The target, a nucleotide-binding protein from Bacteroidota, has the sequence: MNYLLDTNILLIYIRDEATRDFIEKTYDPFGVNNNPIISIVTVGEIRSLAKRNHWGKKKMALLNEILGEIIIADINSEDVIEKYAEIDAFSQGRLNERPLSKSARNMGKNDLWIAAIAEVTKSTLMTTDNDFDHLDIEYFKLTKIVRKKNI

The starting design is a 72-residue minibinder with the sequence: QIPYVNLTSEDFEVLLLLNRGPKVDLRQAERVIGELQARHAAERSPEKRGGLEIVIDRMLARYRRVAADRAQ

Folding the sequences together gives this model.
């Protein structure tokens, strides 16, 4: 499968071992039968977090290891730009060829880019957020992760 | 420097289908891989070259496995 991981999923891999172990046992997105993907938008978001939280050498090394294994998809392509526009119009209930059956919403800009990339990359979107729920089945499969506590 | 890619929907579909083996069109896969290899040869950006290498290496390894299985 192609798995698109959002920023919160990358943060889990860096600092939440219990939830990471669950993800690897259940979905194995870095496994040989899968393609782990992130948006370039997510790289910007996680680098901002690393700067604001003053991440040391160990966290930065783990981040760089992950970024060296994962497919990083850029937003600067016609397919992604077109899908961004389509998903935004759909989410607002303003796409005639695809009626929204749920309440209309204005998605955040980064969430729109991430959703567009999930569709273009033929990915299951892995996330902790509810902001993509209206897109499940409509544009891509959604895998919702609930944070685990060490038990 | 981080590696990244600008790929089409077809490129990602081929990448997906190569993992599933029996359903991939090997002729389509060959064409897509060849086009990515040509782009890699012409690409000057180290980041984009690195991104293409990650995808091409994944596709080639899986293409060779599928092709070997079908030859038997």
């Amino acid at each position: 499968m192609n798995y698109l991981l959002d920023t919160n999923i990358l943060l889990i891999y860096i600092r939440d071992e219990a939830t990471r172990d669950f993800i690897e046992k259940t979905y194995d997105p870095f496994g040989v039968n899968n393609n782990p993907i992130i948006s370039i938008v997510t790289v910007g978001e996680i680098r901002s977090l690393a700067k604001r939280n003053h991440w040391g050498k160990k966290k930065m090394a783990l981040l760089n290891e992950i970024l060296g294994e994962i497919i990083i998809a850029d937003i600067n392509s016609e397919d992604v730009i077109e899908k961004y526009a389509e998903i935004d119009a759909f989410s607002q209930g303003r796409l005639n060829e695809r009626p929204l059956s749920k309440s209309a919403r204005n998605m955040g800009k980064n969430d729109l880019w991430i959703a567009a990339i999930a569709e273009v990359t033929k990915s299951t979107l892995m996330t902790t957020d509810n902001d993509f729920d209206h897109l499940d089945i409509e544009y891509f499969k959604l895998t919702k992760i609930v944070r685990k506590k060490n038990i | 420097q981080i590696p990244y890619v600008n790929l089409t929907s077809e490129d990602f579909e081929v990448l997906l289908l190569l993992n599933r083996g029996p359903k991939v069109d090997l002729r389509q896969a060959e064409r897509v891989i060849g086009e990515l290899q040509a782009r890699h040869a012409a690409e000057r950006s180290p980041e984009k070259r690195g991104g293409l290498e990650i995808v091409i290496d994944r596709m080639l390894a899986r293409y060779r496995r599928v092709a070997a299985d079908r030859a038997q």

The site combines target strands with neighbouring loops and helices. The binder's N-terminal loop runs along target Ile72 and Asp74, its first helix crosses target Ile37 and Thr121, and its first and third helices meet an asparagine-rich stretch, target Val32 to Asn35. All structures and binding outcomes described here, however plausible, are computed rather than measured.

## Variant 1: Val5Ala

The Val5Ala variant is predicted to bind less tightly than the starting design. Binder Val5 lies in the N-terminal loop, making backbone-to-backbone hydrogen bonds with target Ile72 and Asp74. The variant has no reliable pose, but alanine may hold this extended backbone less well than β-branched valine.

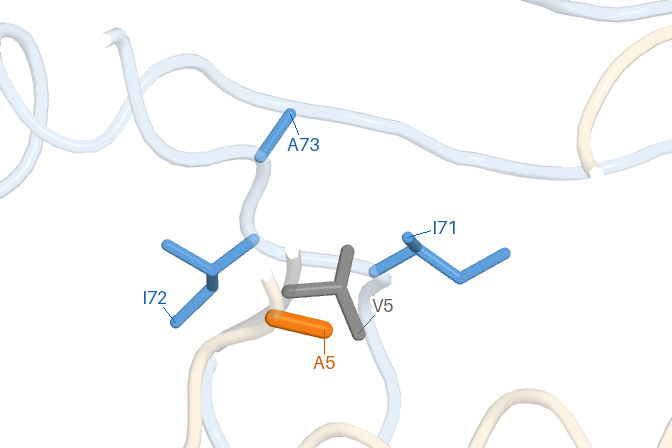
Val5Ala beside target Ile71, Ile72 and Ala73, with the old side chain gray, the new one orange and target residues blue. Only one of the repeated predictions is pictured each time, with dashes for its possible hydrogen bonds; the text goes by what most predictions agree on, which may be fewer bonds.

## Variant 2: Val5Met/Leu15Gln

In the predictions, Val5Met/Leu15Gln performs far worse than the starting design. Binder position 5 loses its branching, while Leu15, which rests against target Asn35 from the first helix, becomes polar. The new contacts are uncertain, and the loss cannot be divided between the swaps.

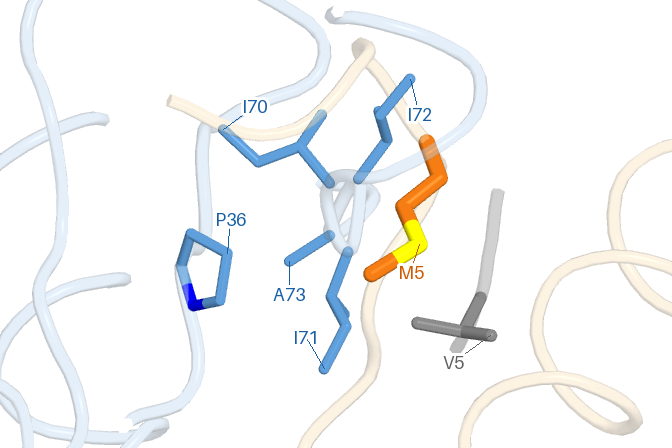
Val5Met, laid onto the earlier design's pose, near target Pro36 and Ile70 to Ala73.

## Variant 3: Asn6Met

Asn6Met seems to diminish predicted affinity relative to the starting design. Binder Asn6 sits in the loop against target Asp74. Methionine cannot be placed with confidence, but a small amide is plausibly a better neighbour for a carboxylate than a long nonpolar chain.

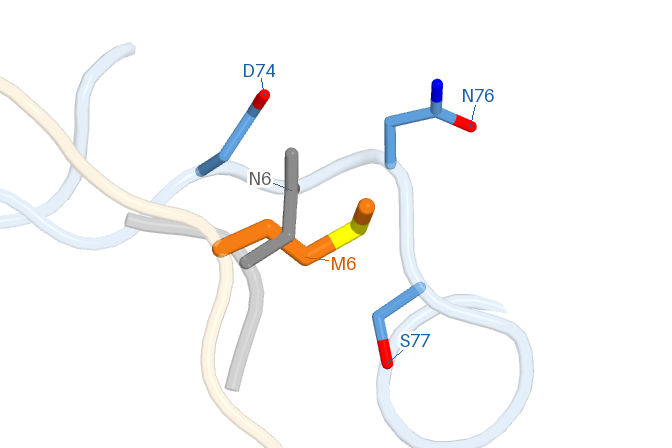
Asn6Met with target Asp74, Asn76 and Ser77.

## Variant 4: Phe12Leu/Leu16Phe

Versus the starting design, Phe12Leu/Leu16Phe is expected to bind worse. In the binder's first helix, Phe12 covers target Ile37 and Thr121, and Leu16 meets target Met1 and Asn2. No dependable pose emerges; exchanging the side chains could underfill the first patch, crowd the second, or both.

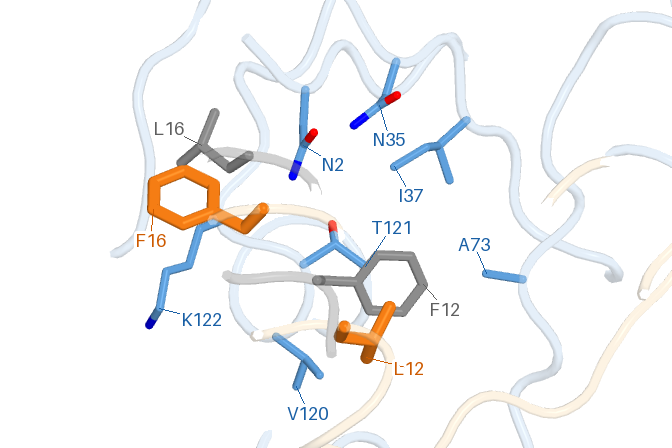
Phe12Leu/Leu16Phe among target residues including Asn2, Ile37 and Thr121.

## Variant 5: Asn19Leu

For Asn19Leu, the prediction is much weaker binding than the starting design. Binder Asn19, in the first helix, hydrogen-bonds to the backbone of target Asn33. Leucine is similar in size but has no polar group to make that bond, a likely cause of the loss, although the variant's pose is unresolved.

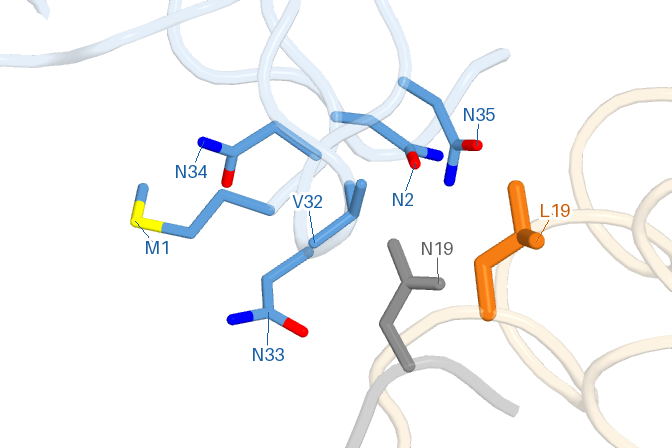
Asn19Leu, superimposed on the earlier design's pose, near target Val32 to Asn35.

## Variant 6: Glu13Arg

The Glu13Arg variant is modelled as binding far less tightly than the starting design. Binder Glu13, in the first helix, only grazes target Lys122, and the variant gives no trustworthy pose, so contacts explain little. Reversing the charge may replace a longer-range attraction to that lysine with repulsion.

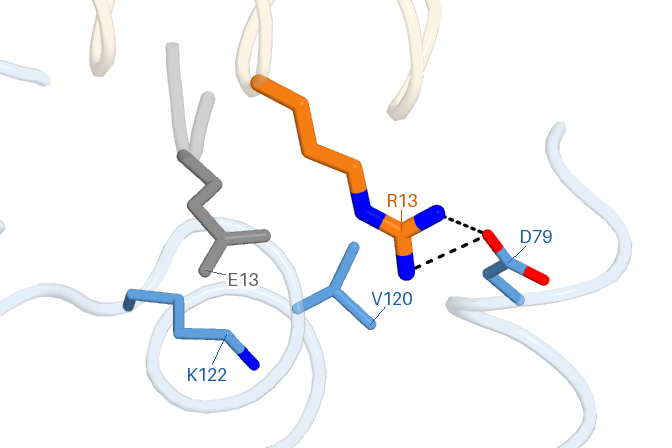
Glu13Arg with target Asp79, Val120 and Lys122.

## Variant 7: Phe12Met/Leu16Pro

Against the target, Phe12Met/Leu16Pro is computed to perform worse than the starting design. The binder gives up the aromatic ring over target Ile37 and Thr121, and the leucine beside target Met1 and Asn2 becomes proline, which tends to disrupt helices. Either could matter, and the bound arrangement is uncertain.

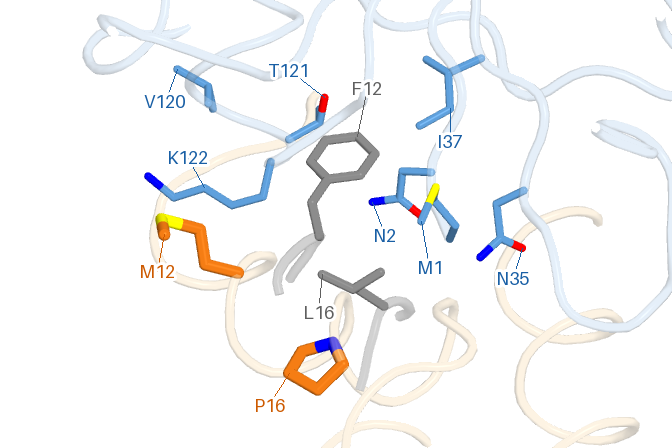
Phe12Met/Leu16Pro near target Met1, Asn2, Ile37 and Thr121.

## Variant 8: Pro3Val/Ser9Asn

Pro3Val/Ser9Asn appears to cut predicted affinity sharply from that of the starting design. Binder Pro3 only brushes target Leu67 and Ile72, whereas binder Ser9, in the first helix, hydrogen-bonds to target Lys122 and, through its backbone, to target Asp79. Asparagine might fit these partners poorly, but with two swaps and no reliable pose, this variant cannot establish that.

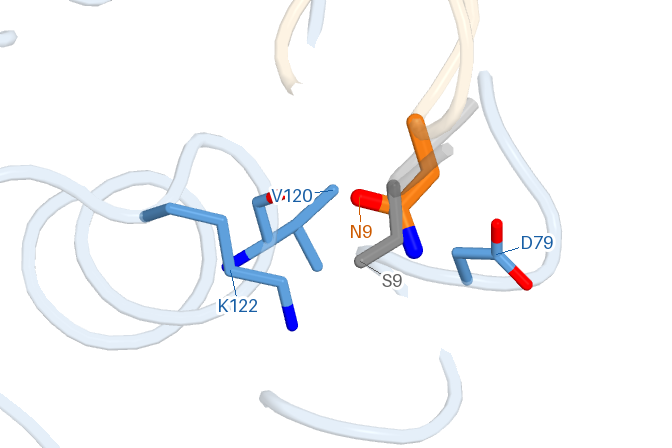
The Ser9Asn swap with target Asp79, Val120 and Lys122.

## Variant 9: Pro3Val

For Pro3Val alone, much worse binding than the starting design is expected. This loop swap thus suffices for a large loss, leaving the effect of Ser9Asn unknown. The proline's marginal contacts do not explain the result, and valine's are undetermined. Its ring may restrain the binder loop in a shape suited to pairing with the target.

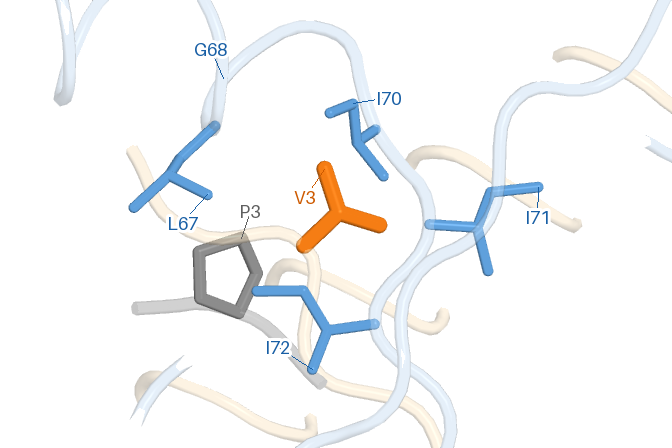
Pro3Val near target Leu67, Gly68 and Ile70 to Ile72.

## Variant 10: Leu7Tyr

The Leu7Tyr variant is predicted to bind less tightly than the starting design, which remains the best design so far. Binder Leu7, in the loop, makes only glancing contact with target Ser77. Tyrosine adds bulk and a hydroxyl, but without a dependable pose the contacts offer no explanation.

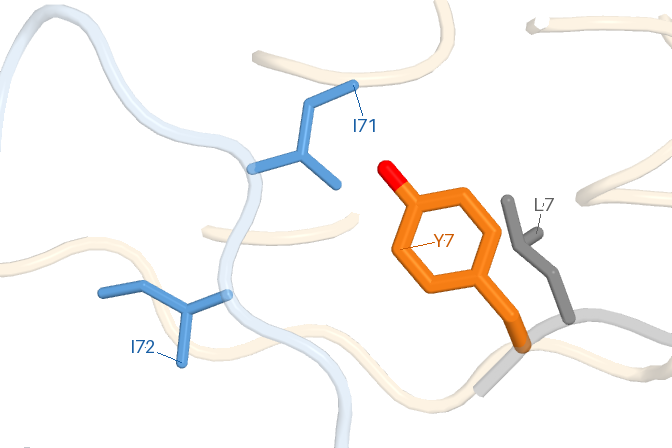
Leu7Tyr with target Ile71 and Ile72.

## Variant 11: Leu16Lys

In the predictions, Leu16Lys performs better than the starting design. Where leucine lies against target Met1 and Asn2, lysine keeps the Asn2 contact and hydrogen-bonds to the backbone of target Lys122. Binder Glu13 also settles against that target lysine. A long chain with a polar tip probably suits this partly polar surface, and the swap is carried forward.

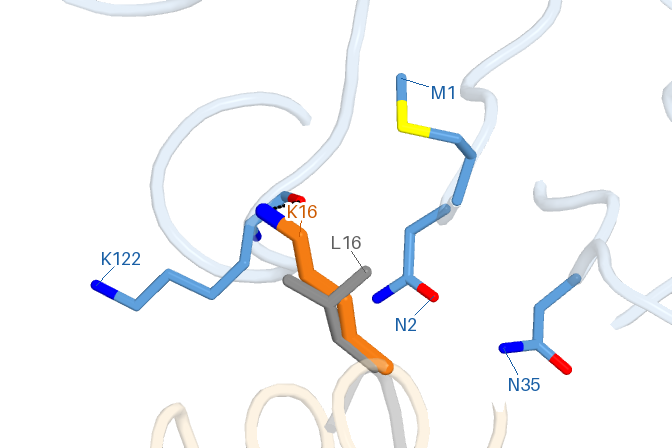
Leu16Lys with target Met1, Asn2, Asn35 and Lys122.

## Variant 12: Asn19Tyr

Asn19Tyr seems to lower computed affinity relative to the best design so far, which now carries Lys16. Tyrosine lies against target Met1, Asn33 and Asn34 but forfeits the hydrogen bond to the Asn33 backbone, and binder Lys16 loses its bond to target Lys122. As with leucine here, nonpolar surface appears a poor substitute for a well-placed polar group.

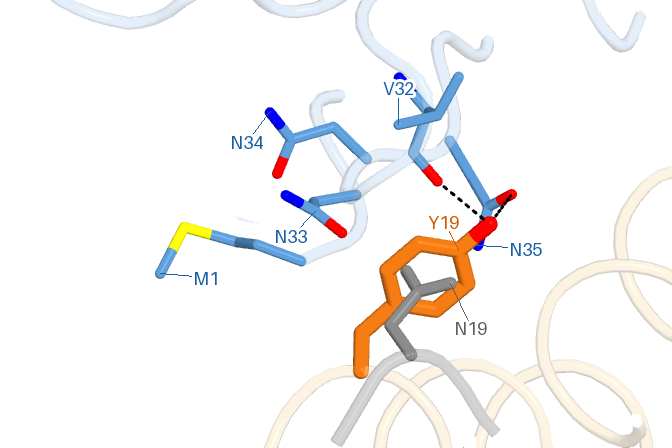
Asn19Tyr with target Met1 and Val32 to Asn35.

## Variant 13: Arg62Leu

Versus the best design so far, Arg62Leu is expected to bind worse. From the third helix, binder Arg62 hydrogen-bonds to target Asn35 and the backbone of target Val32 and Asn34; leucine makes no lasting contact. The binder shifts, its Phe12 gaining contact with target Val80 and Val120 while its Ile2 leaves target Val43 and Ile72 and its Tyr4 leaves target Asp74. Polar bonds at position 62 may therefore help orient the whole binder.

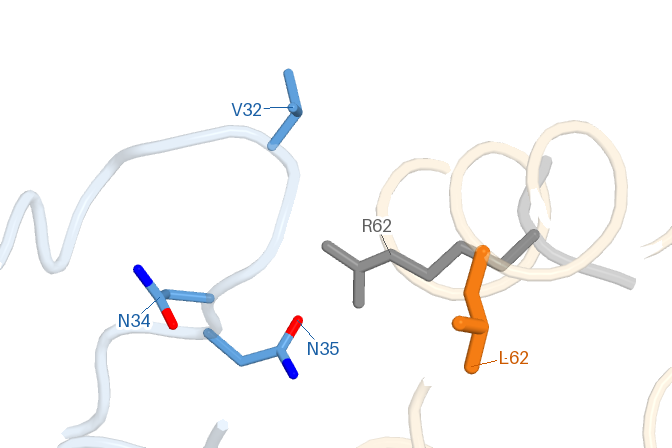
Arg62Leu with target Val32, Asn34 and Asn35.

## Variant 14: Val5Phe

For Val5Phe, the prediction is weaker binding than the best design so far. The pose is too uncertain to show whether the backbone bonds to target Ile72 and Asp74 survive. Since smaller alanine and larger phenylalanine both fall short, valine's shape probably matters more than hydrophobic area.

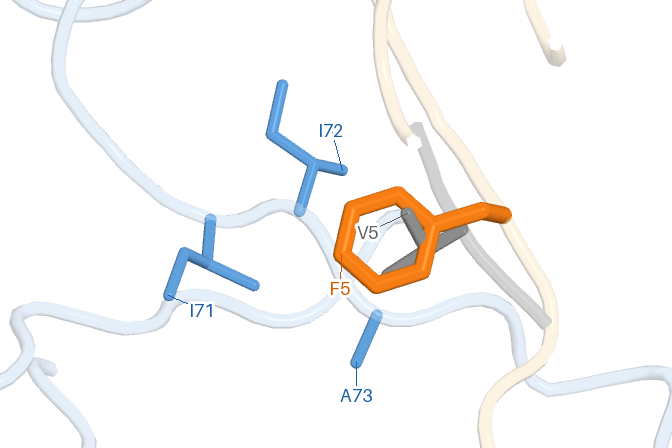
Val5Phe with target Ile71, Ile72 and Ala73.

## Variant 15: Tyr4Met

The Tyr4Met variant is modelled as binding less tightly than the best design so far. Tyr4, in the binder loop, spans target Ile40, Ile72 and Asp74, whereas methionine reaches only Ile72. A broad ring with a polar edge seems better matched to a patch combining isoleucines with an aspartate.

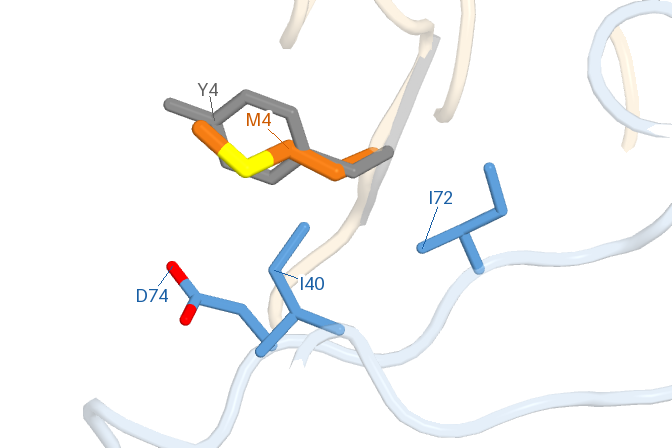
Tyr4Met with target Ile40, Ile72 and Asp74.

## Variant 16: Phe12Trp

Against the target, Phe12Trp is computed to outperform the best design so far. Tryptophan retains the contacts with target Ile37 and Thr121 and extends to target Ile71, Ala73 and Val120. Fuller coverage of this hydrophobic patch apparently outweighs losses nearby, including a bond from binder Ser9 to the target Val120 backbone and the contact of binder Glu13 with target Lys122. Trp12 is carried forward with Lys16.

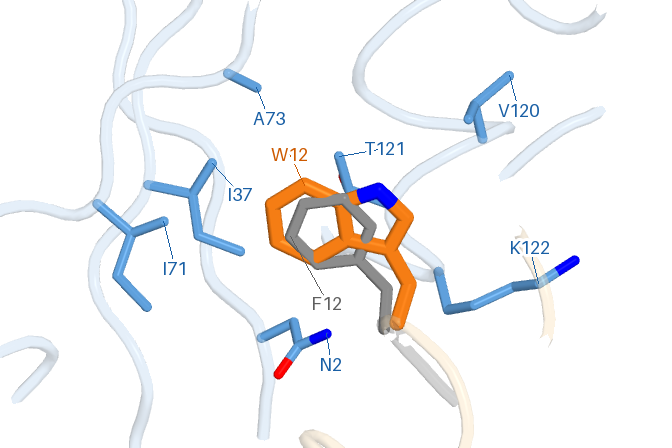
Phe12Trp among target residues including Ile37, Ile71, Ala73, Val120 and Thr121.

## Variant 17: Val5Trp

Val5Trp seems to reduce predicted affinity greatly relative to the best design so far. No credible pose results. By inference, so large a ring at binder position 5 hinders the close backbone approach to target Ile72 and Asp74 that valine allows.

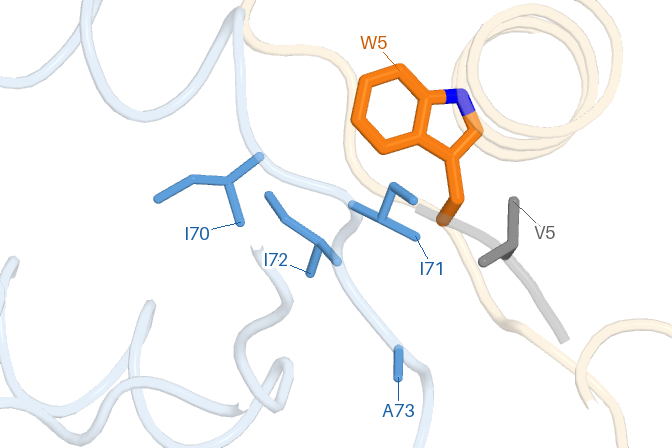
Val5Trp, laid onto the earlier design's pose, beside target Ile70 to Ala73.

## Variant 18: Asn19Ser/Arg20Glu

Versus the best design so far, Asn19Ser/Arg20Glu is expected to bind better. Serine preserves the bond to the target Asn33 backbone and the contacts with Asn33 and Asn34, and adds a hydrogen bond to target Asn35. Next along the first helix, Glu20 rests against target Met1, where arginine has no steady partner. Binder Arg65 also gains a bond to the target Val32 backbone. Neither swap can be credited alone, and both are carried forward.

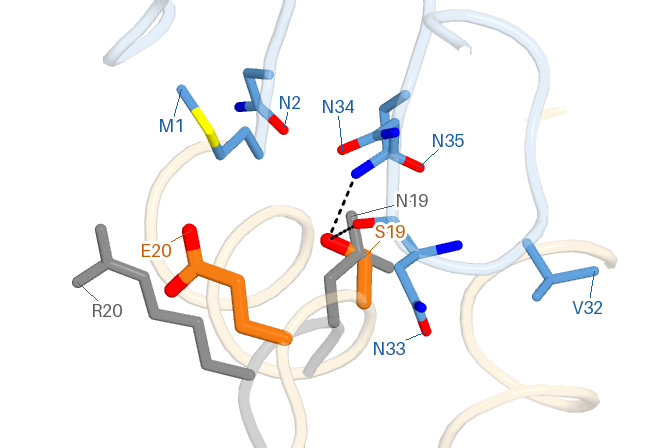
Asn19Ser/Arg20Glu with target Met1, Asn2 and Val32 to Asn35.

## Variant 19: Arg62Gln

For Arg62Gln, the prediction is tighter binding than the best design so far. In that design, binder Arg62 touches target Val32 and bonds to the backbone of Val32 and Asn34. Glutamine keeps the Val32 bond and trades Asn34 for target Asn35. Binder Arg58 gains a bond to the target Gly31 backbone, while binder Arg65 loses its bond to target Val32. Taken with Arg62Leu, this suggests that the position needs hydrogen bonding more than charge. The swap is kept.

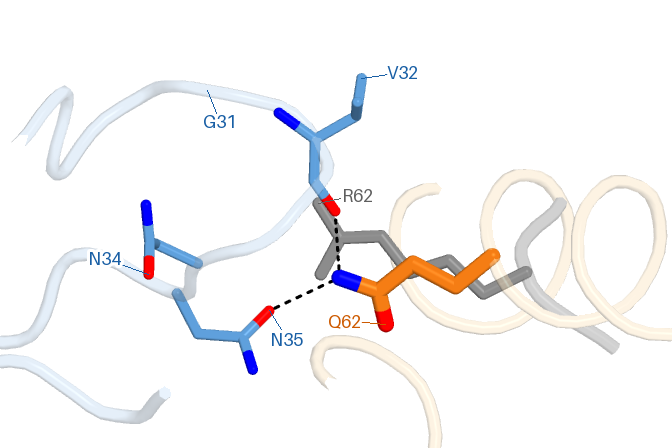
Arg62Gln with target Gly31, Val32, Asn34 and Asn35.

## The resulting design and the target's preferences

The best design overall carries Phe12Trp/Leu16Lys/Asn19Ser/Arg20Glu/Arg62Gln. It is predicted to bind far better than the starting design, with a confidently modelled interface.

Its sequence is: QIPYVNLTSEDWEVLKLLSEGPKVDLRQAERVIGELQARHAAERSPEKRGGLEIVIDRMLAQYRRVAADRAQ

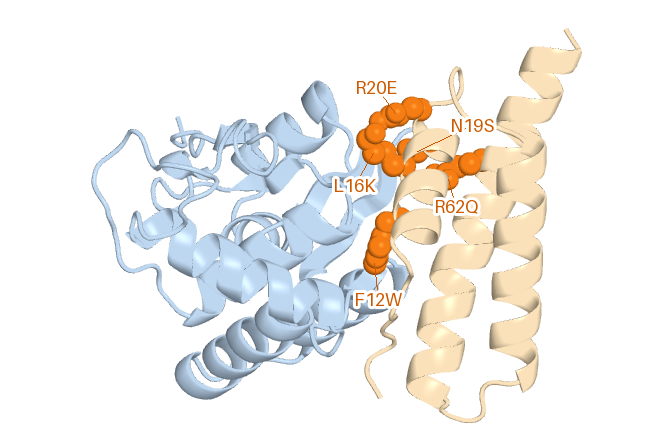
The final complex, with the target pale blue, the binder pale orange and side chains that differ from the start as orange spheres.

The predictions favor a binder that pairs its N-terminal loop with the backbone of target Ile72 and Asp74. That loop does best with rigid Pro3, aromatic Tyr4, compact branched Val5, polar Asn6 and aliphatic Leu7. In the first helix, they favor a large aromatic at position 12, with tryptophan covering target Ile37, Ile71, Ala73, Val120 and Thr121, and lysine at 16 beside target Asn2. Binder Ser9 and Val55 also contact the target, at Lys122 and Ile71 respectively, though neither is varied alone.

Along target Gly31 to Asn35, the predictions favor hydrogen-bonding side chains: a small polar residue at binder position 19 (serine, tested only with Glu20) and glutamine at 62, alongside the unchanged Arg58. They disfavor leucine at 19 or 62, tyrosine at 19, arginine in place of Glu13, and shrinking or enlarging Val5. They also counsel caution with lightly contacting residues, since swaps at binder Pro3 and Glu13 bring some of the largest predicted losses.